# Mutating a nanobody against a 2Fe-2S cluster binding protein

The target was a 2Fe-2S iron-sulfur cluster binding domain-containing protein from Eubacteriales, possibly a single domain of it. The site lay across strands, neighbouring loops and a helix, and the binder was a 125-residue nanobody. All structures and binding outcomes here came from prediction, and none was measured.

Target: MNDYRITDGATGEAFLCHSDENLLAAMRRSGKGPIKTGCFGGGCGVCKVRISDGRYHVFKKMSRAHISPEEEEQSIVLACCVKPLSNITLIKA

Starting nanobody: QVQLQESGGGLVQAGGSLRLSCAASGRTDDNYTYGWFRQAPGKEREFVAAITWSTGLTKYVDSVKGRFTISRDNSKNTVYLEMNSLKPEDTAVYYCGALEGVTSRPDEESEYDYWGQGTQVTVSS

This is the structural model for those sequences.
């Protein structure tokens, strides 16, 4: 299991995310990152972030009520629906 | 390990059409992004188009928008580049690249881990 460093691009704050862990879970576990609340189901839209650098896997379908195709083209994702494949820089969207 | 093989290149007159294929083998799931790049003699390899397999999201360089279409065929593990309204400046060796996952920079050559050997496209005036 690999650990990746996730950096909040607005603050420079960093935390670890396991390769099999979604980004929201890592933020909640560490108490760090731009998202302070949210649900793991992907339906609330609160965990929206933009991935400015890095590679990721979208392992859970994201609701179109919250993520438009245009937003997804700009790497805006729901943090509960993605897992890291590299170190990641993200910001709250 | 992913292996990529391009095909479909050739000689065509300006205004003509070609379809390039990139056959992928060795991948274990649908978690890949594929890109087409091209390299003209004496120039650096430049981005043409990309597709994220799982989502179908595409990106194109401005000079090919409206003329080229990237697509995929899950049953054949193949990515296509349909090229219409070809111009002499489209002449190049076309390369298929692949990377695991989704990237915010699918137009960056350095993001791609696997490459085919290329297929020549020549557009005569």
């Amino acid at each position: 299991m690999n650990d990746y460093r996730i950096t909040d691009g607005a603050t420079g704050e960093a935390f670890l995310c396991h390769s099999d862990e979604n980004l929201l879970a890592a933020m909640r576990r560490s108490g760090k990152g731009p998202i302070k609340t949210g649900c793991f189901g992907g339906g609330c839209g609160v965990c929206k972030v933009r991935i400015s650098d890095g590679r990721y896997h979208v392992f859970k379908k994201m609701s179109r009520a919250h993520i438009s195709p245009e937003e997804e083209e700009q790497s805006i994702v729901l943090a509960c629906c993605v897992k890291p494949l590299s170190n990641i820089t993200l910001i709250k969207a | 390990q992913v292996q990529l093989q391009e095909s479909g290149g050739g000689l065509v007159q300006a205004g003509g059409s070609l379809r390039l294929s990139c056959a992928a083998s060795g991948r274990t799931d649908d978690n890949y992004t594929y890109g087409w790049f091209r390299q003209a003699p004496g120039k650096e390899r430049e981005f043409v188009a990309a597709i994220t397999w799982s989502t179908g999201l595409t990106k194109y360089v401005d000079s090919v928008k409206g003329r080229f279409t990237i697509s995929r065929d899950n049953s054949k593990n193949t990515v296509y580049l349909e090229m219409n309204s070809l111009k002499p400046e489209d002449t190049a060796v076309y390369y298929c690249g692949a990377l695991e996952g989704v990237t915010s920079r699918p137009d960056e050559e350095s993001e791609y881990d696997y490459w085919g050997q290329g297929t020549q496209v020549t557009v005569s005036s």

Numbering was sequential along each chain, with no antibody scheme applied. At the start, CDR1 residue N31 rested on target H57, and CDR2 residue L57 on target E72. In CDR3, V102 lay against target Y56 and hydrogen-bonded to it backbone to backbone, while S104 bonded to the backbone of target S52. Binder L99 leaned on target R55, which formed a salt bridge with binder D113. Each variant was made from, and compared with, the working design, initially this sequence.

## 1. T52->I

With T52->I, predicted affinity was essentially unchanged. Neither threonine nor isoleucine at this CDR2 position kept a steady contact with the target, so the added hydrophobic surface apparently had nothing to meet. The mutation was not kept.

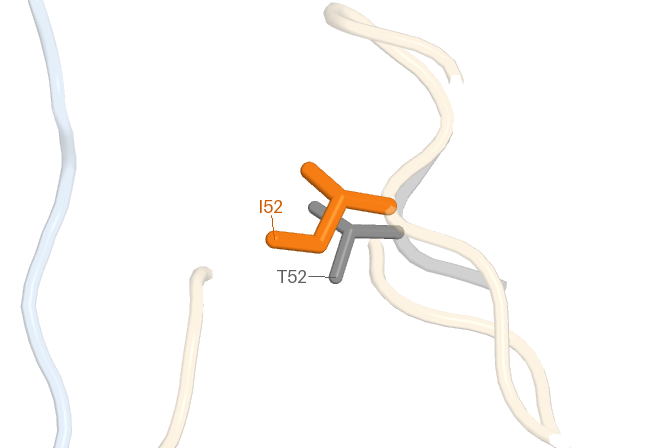
Binder T52->I, with no target residue near enough to draw; close-ups show the old side chain in gray, the new in orange and target residues in blue. Dashes in these pictures mark polar contacts in a single prediction; the text goes by what most predictions agree on, which may be fewer bonds.

## 2. T58->K/D113->I

The T58->K/D113->I variant ranked worse and was dropped. Binder position 58 in CDR2 only grazed target E73 as either threonine or lysine. In CDR3, isoleucine could not replace the salt bridge from D113 to target R55 and made no lasting contact. The lost charge pair was the likelier cause, although the mutations were not separated.

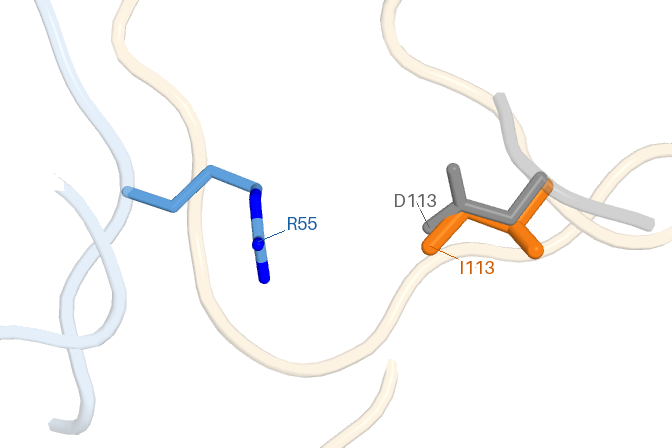
Binder D113->I with target R55.

## 3. G101->M

G101->M was expected to be a much weaker binder and was discarded. The CDR3 glycine had lightly touched target Y56 and L85, whereas the methionine variant could not be placed reliably on the target. Glycine takes little room and allows unusual backbone angles, and the loop may have needed either property.

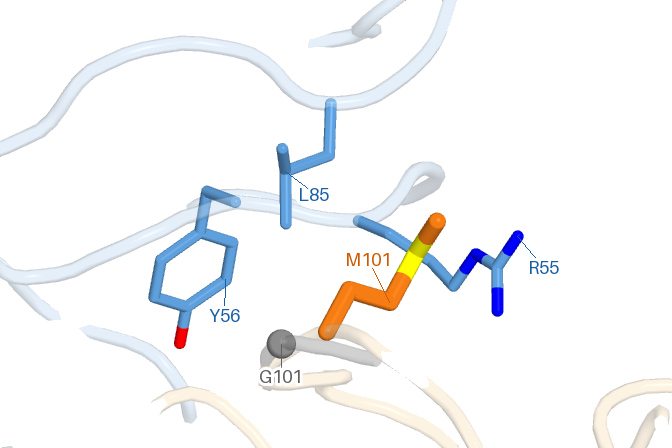
Binder G101->M, laid onto the earlier design's pose, with target R55, Y56 and L85.

## 4. T55->D/T58->D

The modelled interaction stayed about as strong with T55->D/T58->D. Binder T55 in CDR2 had brushed target E72; aspartate formed a salt bridge with target R64 but also put a negative charge close to E72. Attraction and repulsion may have cancelled. Binder position 58 remained marginal to target E73, and binder S104 settled against target S52. Neither mutation was retained.

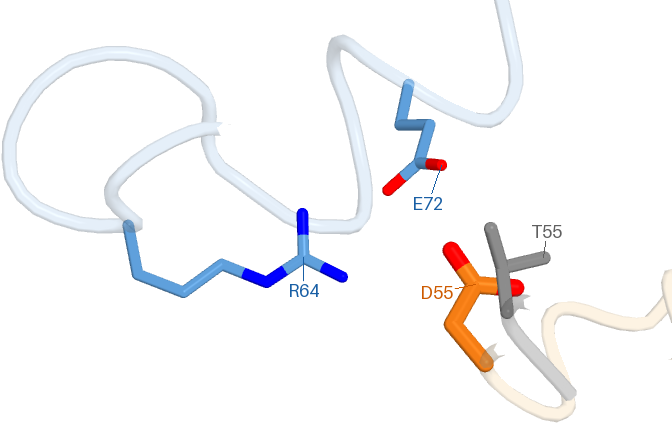
Binder T55->D with target R64 and E72.

## 5. N31->T/T55->H/D113->Y

Predicted affinity was lower for N31->T/T55->H/D113->Y, which was set aside. Binder T31 lay against target H57 as asparagine had, and binder H55 stayed at the fringe of target E72. Tyrosine at binder 113 gave up the salt bridge to target R55 and found no steady partner, though binder S104 gained a backbone hydrogen bond with target G54. As in variant 2, the decline accompanied loss of D113, suggesting that its charge mattered.

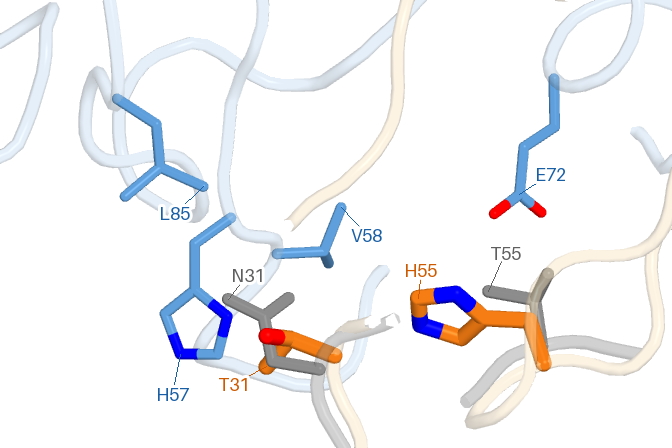
Binder T55->H and N31->T with target H57, V58, E72 and L85.

## 6. S104->T/R105->K

S104->T/R105->K ranked far better and became the working design. Binder S104 had hydrogen-bonded to the backbone of target S52. Threonine, with its extra methyl group, lay against target I51, S52 and D53 and hydrogen-bonded to the backbone of target G54, including a link between the two main chains. Next along CDR3, R105 had lacked a stable partner, but lysine formed a salt bridge with target D53. Broader packing and the new charge pair could both have contributed.

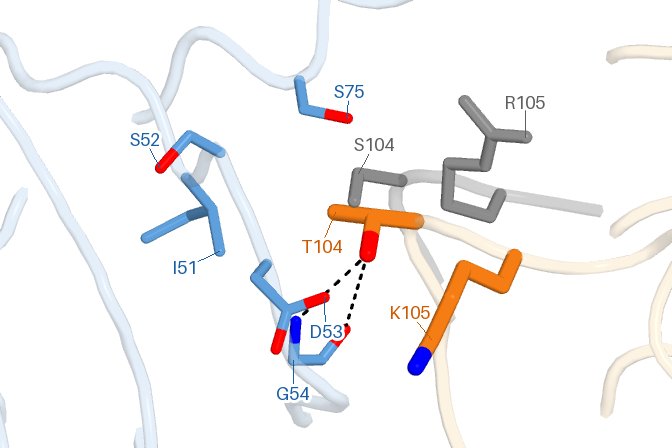
Binder S104->T and R105->K with target I51, S52, D53, G54 and S75.

## 7. T55->S/L57->V/T104->P

The modelled interaction got stronger with T55->S/L57->V/T104->P, and all three were carried forward. In CDR2, T55 had by now rested on target E72, while serine only skimmed target R64 and E72. Binder V57 kept leucine's contacts with target E72 and E73. Proline at binder 104 still covered target I51, S52 and D53 but lost the hydrogen bonding to target G54, and binder N31 lost a hydrogen bond to target H57.

These contacts did not explain the gain. Proline may have stiffened CDR3 in a suitable shape, but it was not tested alone.

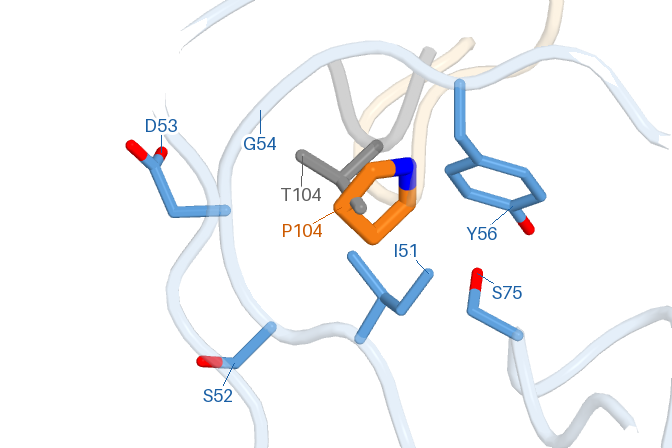
Binder T104->P with target I51, S52, D53, G54, Y56 and S75.

## 8. G101->L

Predicted affinity was far lower after G101->L, so glycine stayed. Its light contact with target Y56 and L85 gave way to a complex with no dependable binding orientation. Leucine, like methionine, might seem suited to those hydrophobic neighbours, but this turn of CDR3 apparently could not accommodate it.

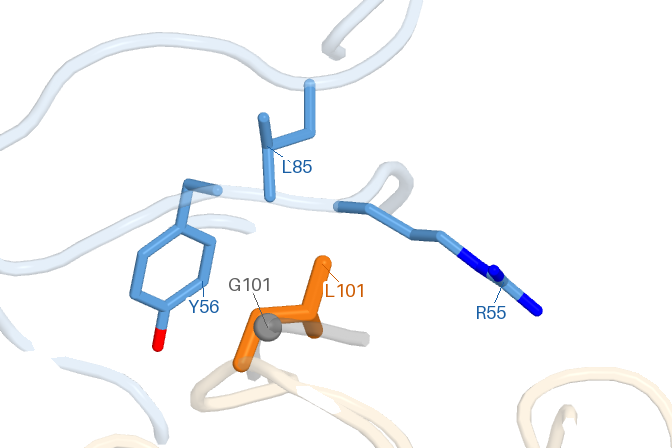
Binder G101->L with target R55, Y56 and L85.

## 9. E108->Q

E108->Q ranked about level with the working design and was not adopted. This CDR3 position had no persistent target contact before or after, which probably explained why removing its charge mattered so little.

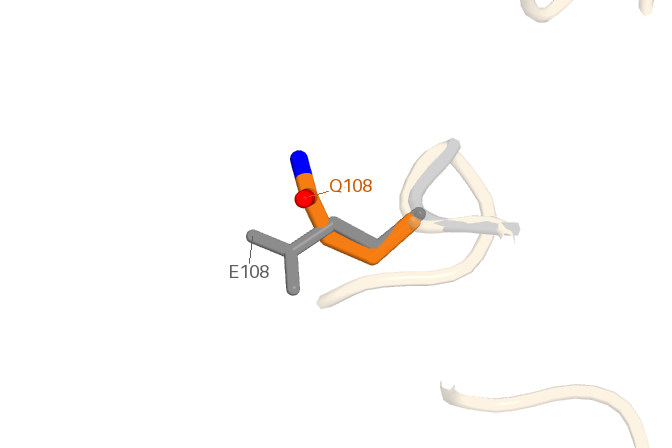
Binder E108->Q, with no target residue near enough to draw.

## 10. S55->M/L99->R

S55->M/L99->R was expected to be a far weaker binder and went no further. Binder S55 had skimmed target R64 and E72, and methionine made only glancing contact with target V58, M62 and E72. In CDR3, arginine at 99 still lay against target R55 but brought two positive charges together where leucine had been neutral. That repulsion was a plausible cause, though not an isolated one. A new salt bridge from binder E111 to target R55 did not rescue the variant.

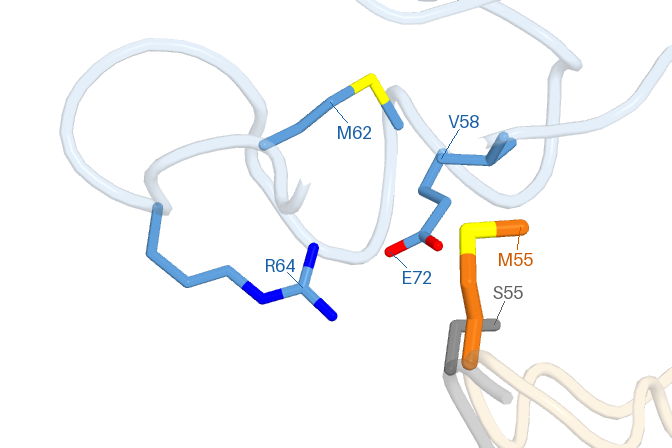
Binder S55->M with target V58, M62, R64 and E72.

## 11. T52->I

Made on the current working design, T52->I gave higher predicted affinity and was kept. Threonine had no steady target contact, and isoleucine just reached target E72. More changed around it in CDR2: S55 gained a hydrogen bond to target E72, V57 reached target P69, and K59 came to rest on target E73. Isoleucine may have helped seat the loop against the helix. The same mutation had made little difference in variant 1, so its value appeared to depend on the intervening changes.

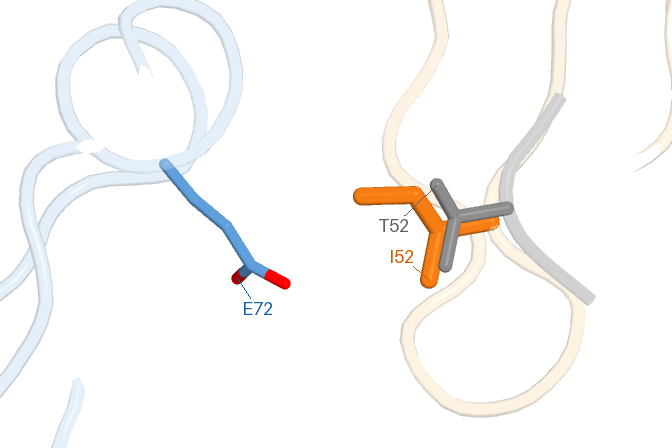
Binder T52->I with target E72.

## 12. V57->I/G101->S

The modelled interaction became much weaker with V57->I/G101->S, and both were rejected. Binder I57 preserved valine's contacts with target P69, E72 and E73. Serine at binder 101 grazed target R55 as well as Y56 and L85, while its neighbour E100 lost a backbone hydrogen bond to R55. Binder S55 lost its bond to target E72 and binder K59 left target E73, although binder N31 gained a bond to the backbone of target V58. Given the earlier results at 101, even a small side chain there may have disturbed the fit.

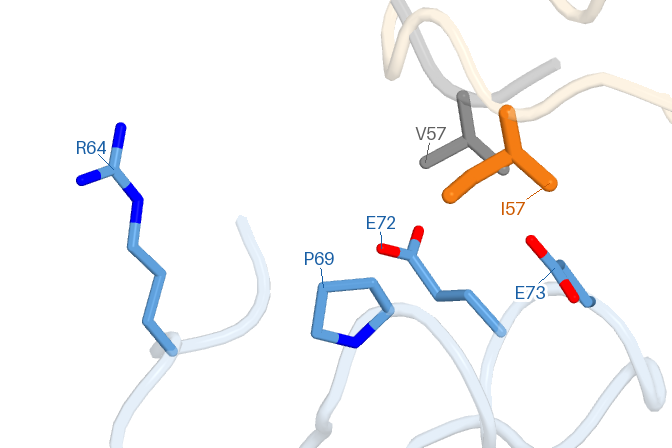
Binder V57->I with target R64, P69, E72 and E73.

## 13. I52->L/V57->A/T103->I

I52->L/V57->A/T103->I ranked far worse and was not kept. Binder L52 brushed target E72 as isoleucine had, but the short A57 retained only E72, losing target P69 and E73. In CDR3, T103 had been marginal to target G54 and S75, whereas isoleucine leaned on target R55. Binder P104 gained contact with target S75, but binder K105 lost its salt bridge to target D53, and binder K59 left target E73. With losses in both loops, no single mutation could be blamed.

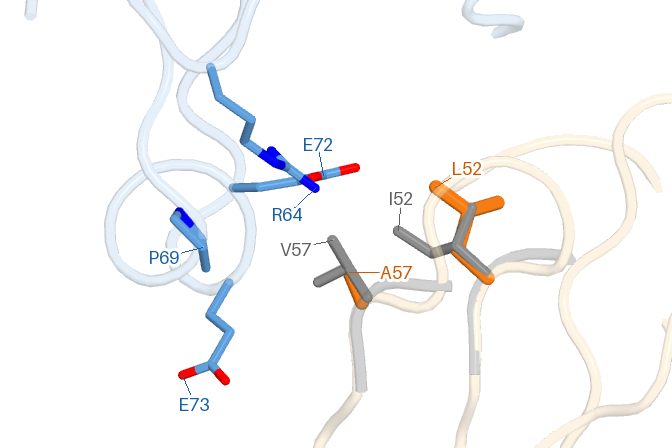
Binder V57->A and I52->L with target R64, P69, E72 and E73.

## 14. Y32->F/V57->I/E108->Q

Y32->F/V57->I/E108->Q left predicted affinity about the same, and the working design stood. Binder positions 32 in CDR1 and 108 in CDR3 had no steady target contact in either form. Binder I57 again covered target P69, E72 and E73 as valine did, while binder K59 lost its contact with E73. Isoleucine therefore seemed tolerated and the K59 contact dispensable, pointing to G101->S as the main liability in variant 12.

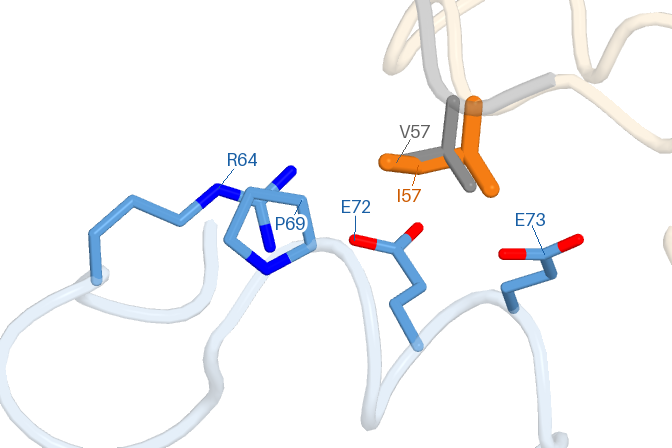
Binder V57->I with target R64, P69, E72 and E73.

## 15. V57->L/T58->Y/G101->L

The V57->L/T58->Y/G101->L variant was expected to be a much weaker binder and was abandoned. Previously, binder V57 had covered target P69, E72 and E73, T58 had grazed target E73, and G101 had brushed target Y56 and L85. The new complex was too uncertain for contacts to be assigned. G101->L alone had done the same in variant 8, so little could be learned about the CDR2 mutations.

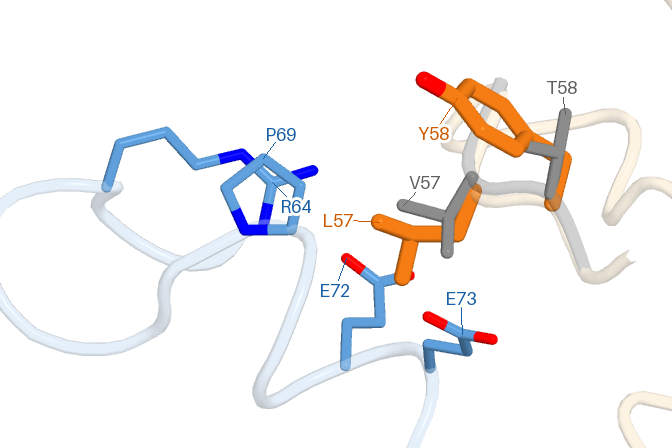
Binder V57->L and T58->Y, laid onto the earlier design's pose, with target R64, P69, E72 and E73.

## 16. V57->S/V102->T/P104->N

Predicted affinity dropped sharply with V57->S/V102->T/P104->N, and none was retained. Binder S57 kept target E72 but lost P69 and E73, and binder K59 also left E73. Binder T102 preserved valine's packing and backbone hydrogen bond with target Y56, though with a more polar side chain. Binder N104 bonded to the backbones of target S52 and G54 and lay against S52 and D53, but lost proline's contact with target I51. The added hydrogen bonds apparently did not make up for reduced nonpolar packing.

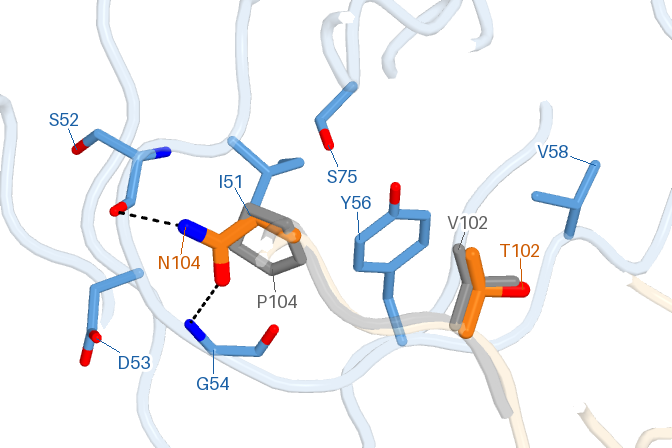
Binder P104->N and V102->T with target I51, S52, D53, G54, Y56, V58 and S75.

## 17. N31->R/L99->V/P104->E

N31->R/L99->V/P104->E ranked far worse and was discarded. Binder R31 added a hydrogen bond to the existing contact with target H57, and binder V99 still leaned on target R55. Glutamate at binder 104 lost target I51 while staying against S52 and the acidic D53, a potentially poor neighbour for a negative charge. Binder E100 gained contact with target L85, but CDR2 lost its hydrogen bond to target E72, the V57 contact with target P69 and the K59 contact with target E73. The individual effects remained unresolved.

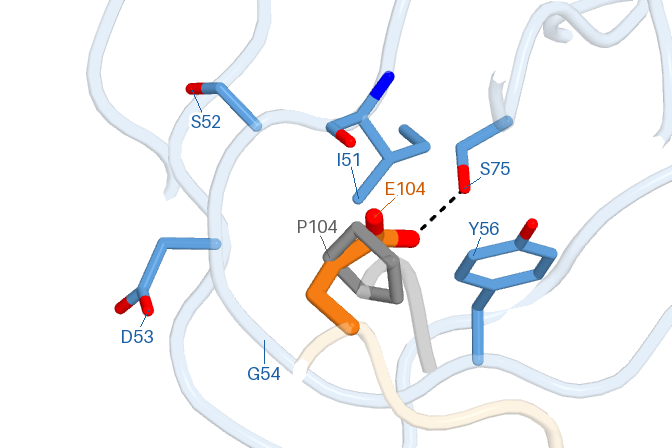
Binder P104->E with target I51, S52, D53, G54, Y56 and S75.

## The resulting design and what the site favored

Variant 11 was the best overall, carrying T52->I/T55->S/L57->V/S104->P/R105->K relative to the start. It ranked far better than the starting nanobody, and its interface was predicted with confidence.

Final nanobody: QVQLQESGGGLVQAGGSLRLSCAASGRTDDNYTYGWFRQAPGKEREFVAAIIWSSGVTKYVDSVKGRFTISRDNSKNTVYLEMNSLKPEDTAVYYCGALEGVTPKPDEESEYDYWGQGTQVTVSS

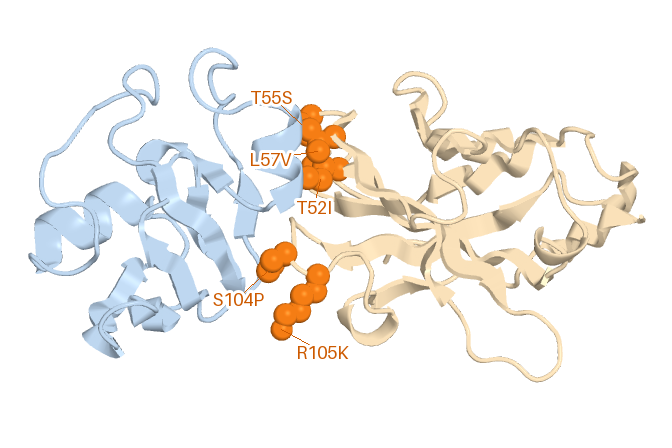
The whole final complex, with the target in pale blue, the binder in pale orange and side chains that differ from the start as orange spheres.

The predictions favored a CDR3 fitted closely along target I51 to Y56. Binder 104 did best as a compact residue reaching target I51, S52 and D53, such as proline or threonine, with K105 beside it pairing with D53. Binder V102 supplied packing and a backbone hydrogen bond at target Y56. Target R55 was best met by acidic D113 and neutral L99, with backbone hydrogen bonds from binder E100 and E111. The clearest requirement was glycine at binder 101, where every variant with a replacement ranked far worse.

At the target helix, the predictions favored valine or isoleucine at binder 57 to span P69, E72 and E73, in a CDR2 that also carried I52 and an S55 hydrogen-bonded to E72. In CDR1, N31 rested on target H57, without clear evidence that it was the best choice.

Besides a side chain at 101, the binder changes to avoid were loss of the acid at 113, a positive charge at 99, alanine or serine at 57, and asparagine or glutamate at 104. These were less certain, because each was seen only alongside other mutations.